Designing a minibinder for a PadR family regulator

The target is a DNA-binding transcriptional regulator of the PadR family, from Bacteroidota.

Target sequence: MSSSKLLKGSLATIVLRLLEENDRMYGYEITQKVKELTAGEFKITEGALYPTLHKLEAEGLLTTETQPVDGRVRKYYSLTKEGNAAARSKVTELEEFIISLQKVLNPKLGLG

Starting binder sequence: NNNSNMSKAEKLKELKEMREALFRAIAAVRRLLARSGGSGSEILKEIAYLNISILMVVNSKIKELQ

Here is the predicted structure of the unmutated complex.
């Protein structure tokens, strides 16, 4: 697996993982969860997020539902079956990368 | 403990160290983005996103071992 592949589409991977762990989410909710995960160190703006959400929906990995909430119409995103498969595939790729990185950083793991 | 099968405690320690390194890397990229003025910012954002995606996996593995 190439490191170039891991770098490309990493925001999409974050989105897929969050939606795999949660039933559905709306855009602001996604940005807040990332802020929480990074202990406030990093914010993904909605302006950075929405092109990624649009691309994933166009690829058939997300579906949308709208609901009225507090007098507004709120758009929720959730994974399709294909989206769930993509999320699991990305986890596997990242797990393999982590194992490889551990071997480089601690040669005892690779030599034992 | 030098074999390829690390103990649960050793795995947990490694993962927590990796998590701390990932937090530091994300914070550093955020500071670089604040200074970049837009030029080169797309690669910096992808680096941050990659580190965040790795952090999510590391957090899940720590949770599994605790």
């Amino acid at each position: 697996m190439s490191s170039s592949k891991l770098l490309k589409g990493s925001l999409a991977t974050i989105v897929l993982r969050l939606l795999e762990e949660n039933d559905r989410m709306y855009g602001y909710e996604i940005t807040q969860k990332v802020k929480e995960l990074t202990a406030g160190e990093f914010k993904i703006t909605e302006g950075a997020l929405y092109p990624t959400l649009h691309k994933l929906e166009a690829e058939g990995l997300l579906t949308t539902e709208t609901q009225p909430v507090d007098g507004r119409v709120r758009k929720y995103y959730s994974l399709t079956k294909e989206g769930n498969a993509a999320a699991r595939s990305k986890v596997t790729e990242l797990e393999e990368f982590i194992i490889s990185l551990q071997k480089v950083l601690n040669p005892k793991l690779g030599l034992g | 403990n030098n074999n390829s099968n690390m103990s649960k405690a050793e795995k947990l320690k490694e993962l927590k160290e990796m998590r701390e390194a990932l937090f530091r890397a994300i914070a550093a990229v955020r500071r670089l983005l604040a200074r970049s003025g837009g030029s080169g910012s797309e690669i910096l954002k992808e680096i941050a996103y990659l580190n965040i995606s790795i952090l999510m996996v590391v957090n899940s593995k720590i949770k599994e071992l605790q």

All structures and effects on binding here are computed from modelled interfaces, not measured.

1. How does S4N+L55G+K61R compare with the parent, the best design so far and initially the starting binder? Prediction: Computed binding goes down. On the binder's second helix, Lys61 forms a salt bridge with target Glu95, which Arg only grazes. Gly55 gives up slight contact with target Leu37 and may destabilize that helix. Loop position 4 has no lasting target contact either way.

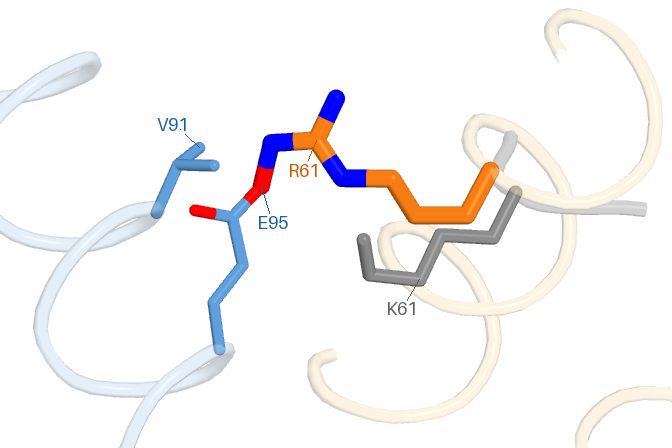
K61R near target Val91 and Glu95, with the old side chain gray, the new one orange and target residues blue. The close-ups each come from a single predicted structure, whose polar contacts are dashed; the text counts only contacts that most of the models share.

2. What follows from N3Q+A27Y+Y49W? Prediction: The candidate is expected to be a weaker binder. Second-helix Tyr49 rests against target Ser10, Leu11, Ile14 and Phe42, and Trp reaches Ile44 and Ala48 as well, so wider contact need not mean better fit. First-helix position 27 stays against target Glu41, while loop position 3 loses a glancing contact with target Lys108. The contacts do not explain the decline.

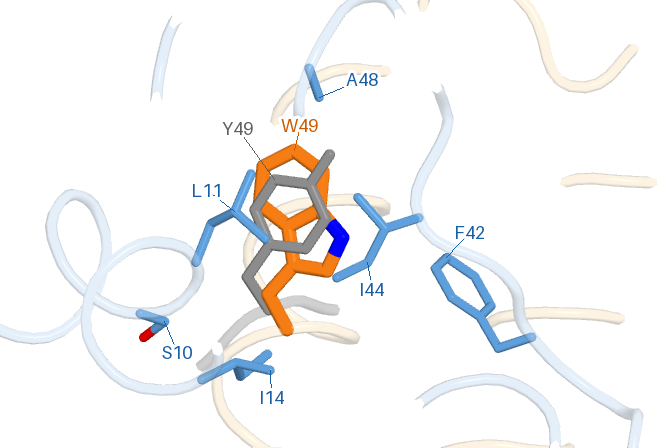
Y49W among target Ser10, Leu11, Ile14, Phe42, Ile44 and Ala48.

3. What is the effect of N1P+K63R? Prediction: Predicted binding is essentially unchanged, and the parent stays. Both replacements are peripheral: the binder's first residue remains clear of the target, and Arg63, late in the second helix, only brushes target Glu21.

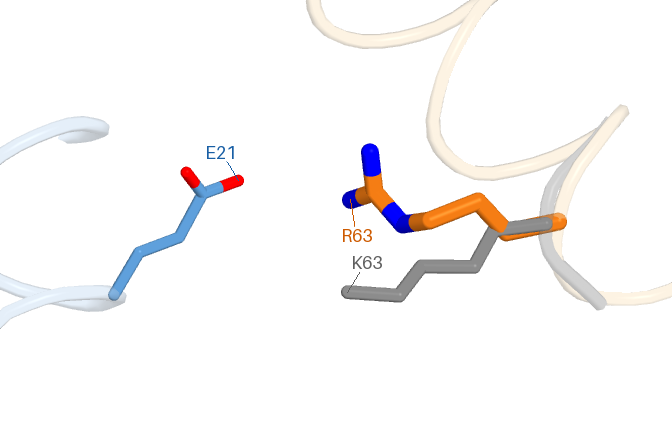
K63R beside target Glu21.

4. How does I47V+L55V+S60A fare? Prediction: Predicted affinity falls. All three lie on the second helix. Ala60 lacks the hydroxyl with which Ser bonds to target Arg17, while the valines keep light contact with target Leu7 and Leu37. The binder also loses Glu14's hydrogen bond to target Asn106 and Lys61's salt bridge, so several polar losses may contribute.

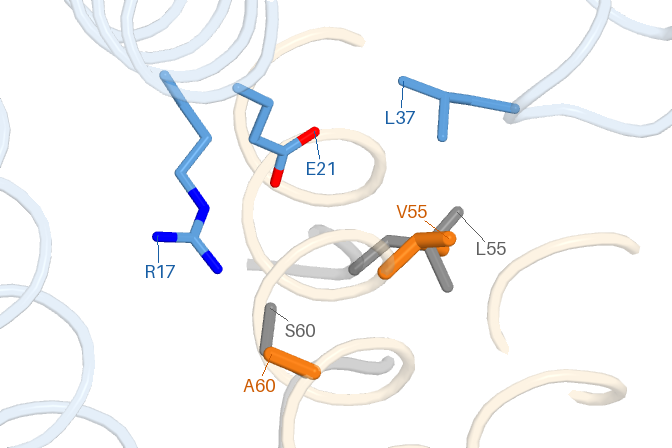
S60A and L55V with target Arg17, Glu21 and Leu37.

5. What does N3L+Y49E+L50I do? Prediction: Computed binding drops sharply. Glu49 loses target Phe42 and puts a charge beside Leu11 and Ile14, probably a poor substitute for an aromatic ring. Ile50 still meets target Leu7, and Leu3 makes no lasting contact. Binder Glu46 also leaves target Leu7, and Glu14 loses its hydrogen bond.

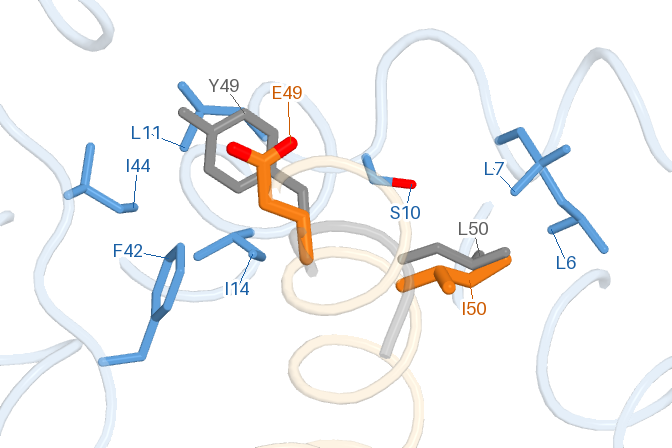
Y49E and L50I near target Leu7, Ser10, Leu11, Ile14 and Phe42.

6. Where does N3F+R30Q+L50M leave the design? Prediction: The set is predicted to be tolerated, without displacing the parent. First-helix Arg30 makes a salt bridge and a backbone hydrogen bond with target Glu41; Gln loses both but lies against Glu41 and Phe42. Met50 loosens contact with target Leu7, while Phe3 gains packing on target Gln102. Gains and losses may cancel.

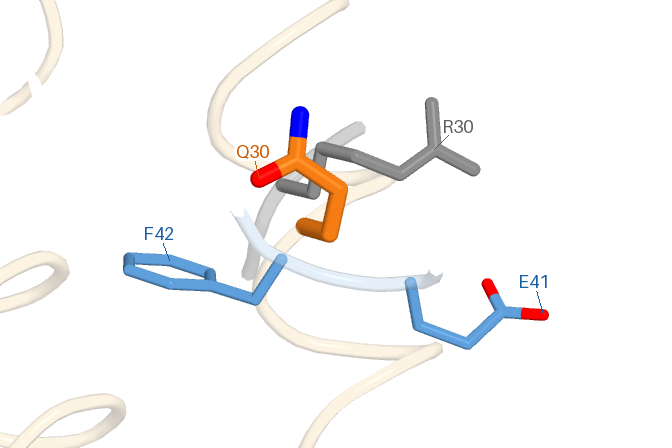
R30Q beside target Glu41 and Phe42.

7. What happens with R30E+L55E? Prediction: Predicted binding is reduced. Like Gln, Glu30 meets target Glu41 and Phe42 without Arg's polar bonds, but it also sets like charges together, a plausible cost. Glu55 brings charge near hydrophobic target Leu37 and may share the blame. Binder Phe23 slides from target Thr38 to Ala39.

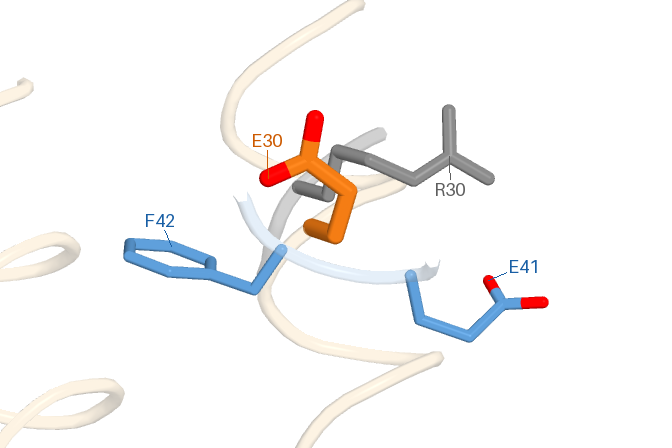
R30E beside target Glu41 and Phe42.

8. What comes of I47V+S53L+L55E? Prediction: The combination is predicted to be severely damaging, and no reliable bound arrangement emerges. In the parent, second-helix Ser53 lightly touches target Thr13, Ile14 and Leu94, where Leu may be too bulky. The other two replacements also appear in candidates predicted to be weaker, so the cause is uncertain.

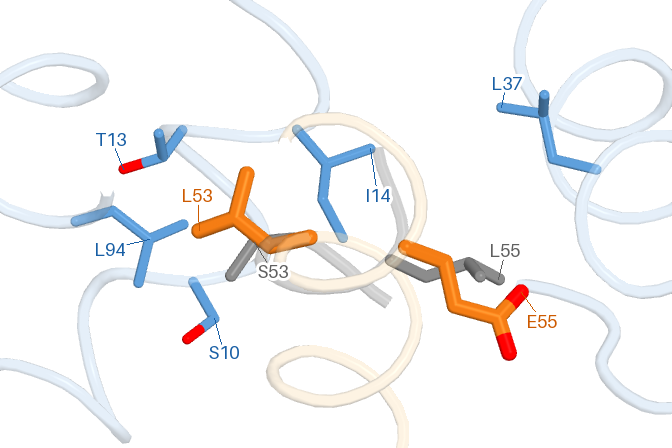
S53L and L55E with target Ser10, Thr13, Ile14, Leu37 and Leu94.

9. How does the binder respond to I26T+R30H+L50P? Prediction: Predicted affinity falls steeply, leaving no trustworthy model of the complex. The replacements alter first-helix residues that engage target Thr38 and Glu41, and a second-helix residue that rests on Leu7. Proline lacks the backbone hydrogen a helix needs, making it a likely but unproven culprit.

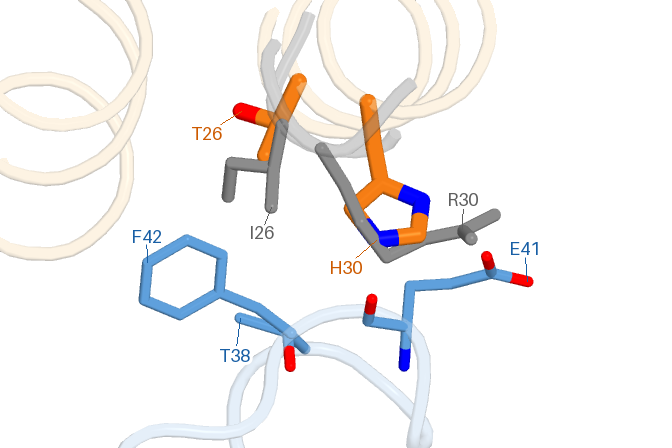
R30H and I26T with target Thr38, Glu41 and Phe42.

10. What results from A48I+S53A? Prediction: Predicted binding is improved, and this candidate becomes the parent. On the second helix, Ile48 offers target Phe42 more hydrophobic surface than Ala does, although binder Leu33 eases away from that ring. Ala53 stays small and sheds a hydroxyl near target Ile14 and Leu94, touching them, Ser10 and Thr13 lightly. Either replacement could supply the gain.

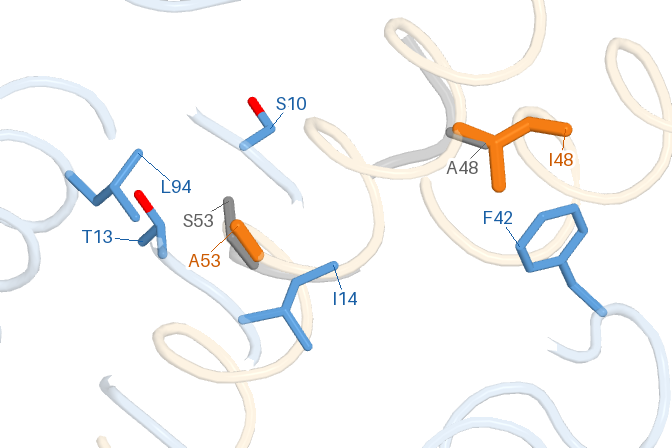
S53A and A48I with target Ser10, Thr13, Ile14, Phe42 and Leu94.

11. How does L33I+I48N+I54L compare with this parent? Prediction: Computed binding holds about level, so the parent stays. First-helix position 33 still skims target Phe42, and Asn48 keeps packing there, suggesting that position 48 need not be strictly hydrophobic. Second-helix Leu54 retains Ile's contacts with target Phe97 and Ile98 and adds Leu94.

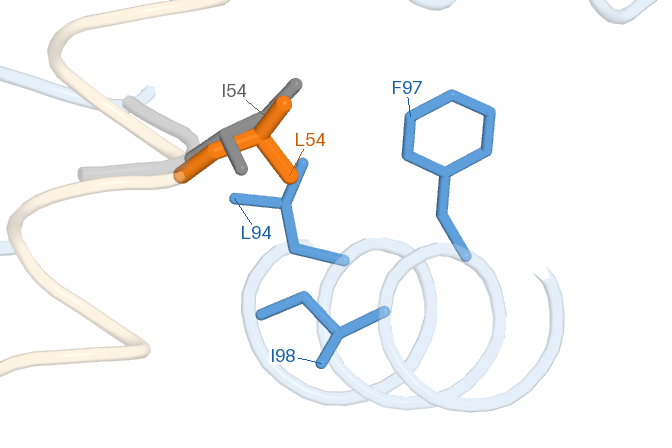
I54L beside target Leu94, Phe97 and Ile98.

12. What is the outcome of E10R+Y49D+I54R? Prediction: A far weaker binder is expected, with no dependable placement on the target. First-helix Glu10 has no lasting target contact in the parent, whereas Tyr49 and Ile54 cover largely hydrophobic patches. Burying charges there would cost them their surrounding water, which probably explains the decline.

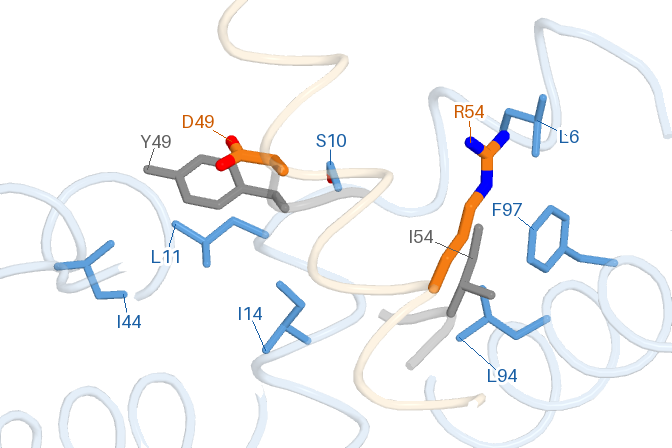
Y49D and I54R with target Leu11, Ile14, Leu94 and Phe97.

13. What does N3Y+E14Y+L50F bring? Prediction: Predicted affinity rises, and all three replacements pass into the new parent. Loop Asn3 and first-helix Glu14 only graze the target in the previous parent. Tyr3 now lies against target Ile99 and makes a backbone hydrogen bond with Gln102. Tyr14 bonds to the backbone of target Ile98 and Gln102 and packs against Gln102, as binder Met6 now does. Phe50 keeps target Leu7 and trades Leu6 for Phe97. The rings plausibly extend the interface, though none is tested alone.

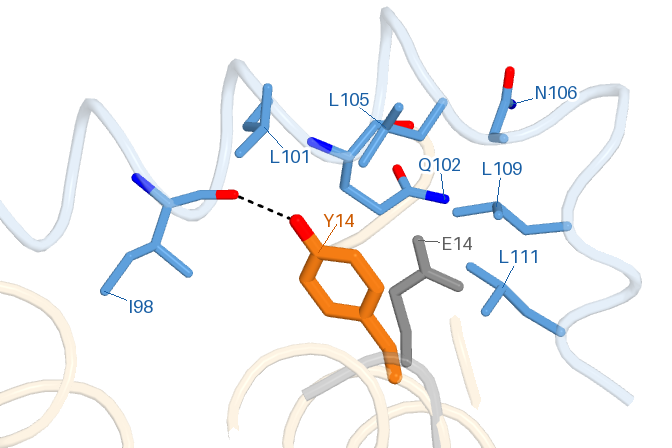
E14Y near target Ile98, Leu101, Gln102 and Asn106.

14. How does R24K+E46M+I48A turn out? Prediction: Computed binding goes down. First-helix position 24 stays clear of the target, and second-helix Met46 adds target Lys8 to the Leu7 contact. Ala48 still meets target Phe42, which regains binder Leu33 but loses Arg30. Together with candidates 10 and 11, this hints that position 48 benefits from something larger than Ala.

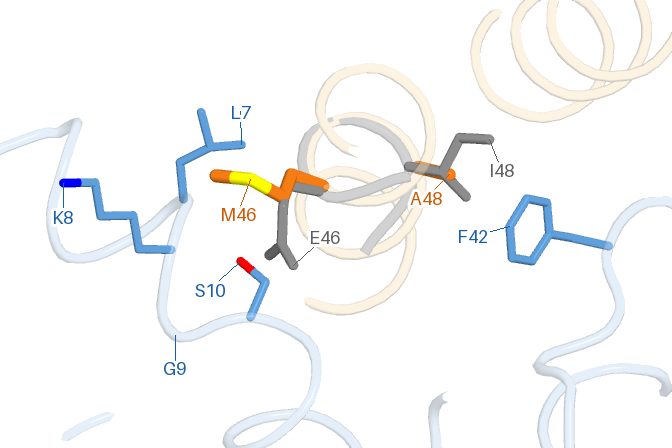
E46M and I48A with target Leu7, Lys8 and Phe42.

15. What is the effect of M18V+E64R? Prediction: Predicted binding is about unchanged, and the parent is kept. Shortening first-helix Met18 removes its packing against target Ile98 and Leu101. Near the second helix's end, Arg64 forms a salt bridge with target Glu95 where Glu has no lasting contact, perhaps offsetting that loss.

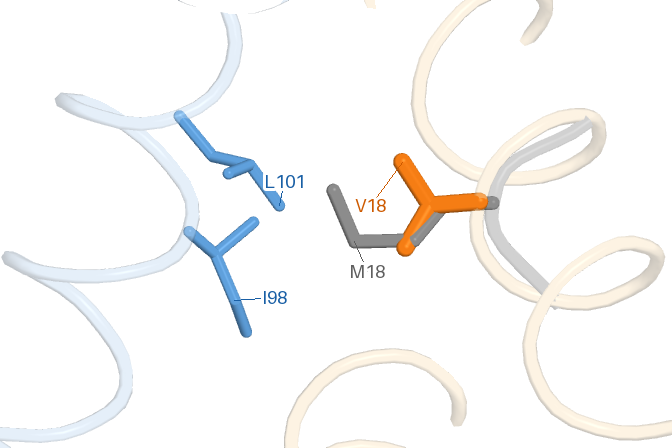
M18V near target Ile98 and Leu101.

16. What follows from N2T+E46I+A53Y? Prediction: Predicted binding is greatly reduced. Tyr53 leaves Ala's site to meet target Arg17, Val91 and Leu94 and hydrogen-bond to Glu95, and the binder shifts, plausibly because the ring does not fit. Ile46 adds target Leu6, and binder Glu42 reaches target Ser3 and Ser4. However, loop residues Thr2, Tyr3 and Met6 all lose target Gln102, and Tyr3 also leaves Ile99.

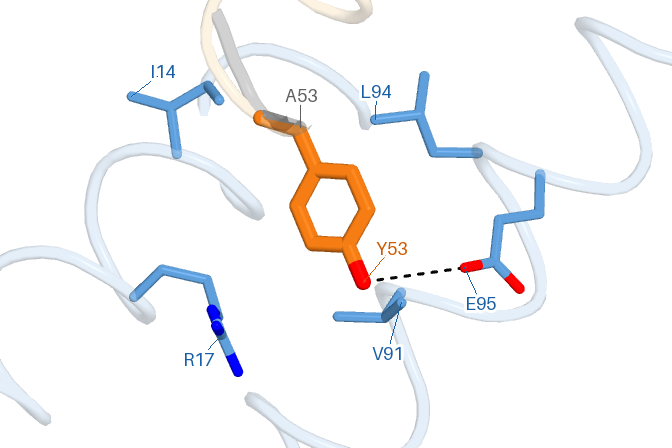
A53Y, with the old binder laid onto the new pose, among target Ile14, Arg17, Val91, Leu94 and Glu95.

The best design overall is candidate 13, which carries N3Y+E14Y+A48I+L50F+S53A. It has a confidently modelled interface and is predicted to bind far better than the starting binder.

Final binder sequence: NNYSNMSKAEKLKYLKEMREALFRAIAAVRRLLARSGGSGSEILKEIIYFNIAILMVVNSKIKELQ

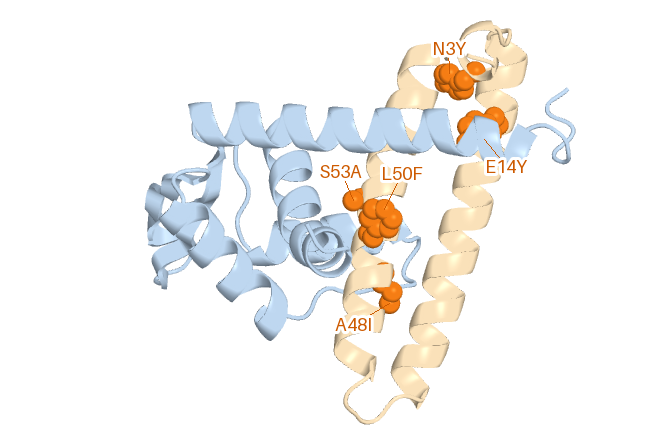
The final complex, with the target pale blue, the binder pale orange and side chains that differ from the start as orange spheres.

The predictions favor a largely hydrophobic second helix, though every lesson comes from grouped replacements. Binder Tyr49 and Ile52 cover target Ile14 and Phe42, and Met56 reaches Ile14, Leu18 and Leu37. Phe50 spans target Leu7 and Phe97, while Ile54 (or Leu), Val57 and Val58 gather around Ile98. Position 53 appears to need a small side chain such as Ala, and position 48 something larger, with Ile and Asn both serving.

Around this core, the models favor binder Tyr3 and Tyr14 near target Gln102, Ser60 bonding to target Arg17, and Arg30, or possibly Gln, beside target Glu41. They argue against charge at binder positions 49, 54 and 55, an acid at 30, bulk at 53 and proline within the second helix. Added contacts alone do not ensure higher predicted affinity, especially when the binder must shift to make them.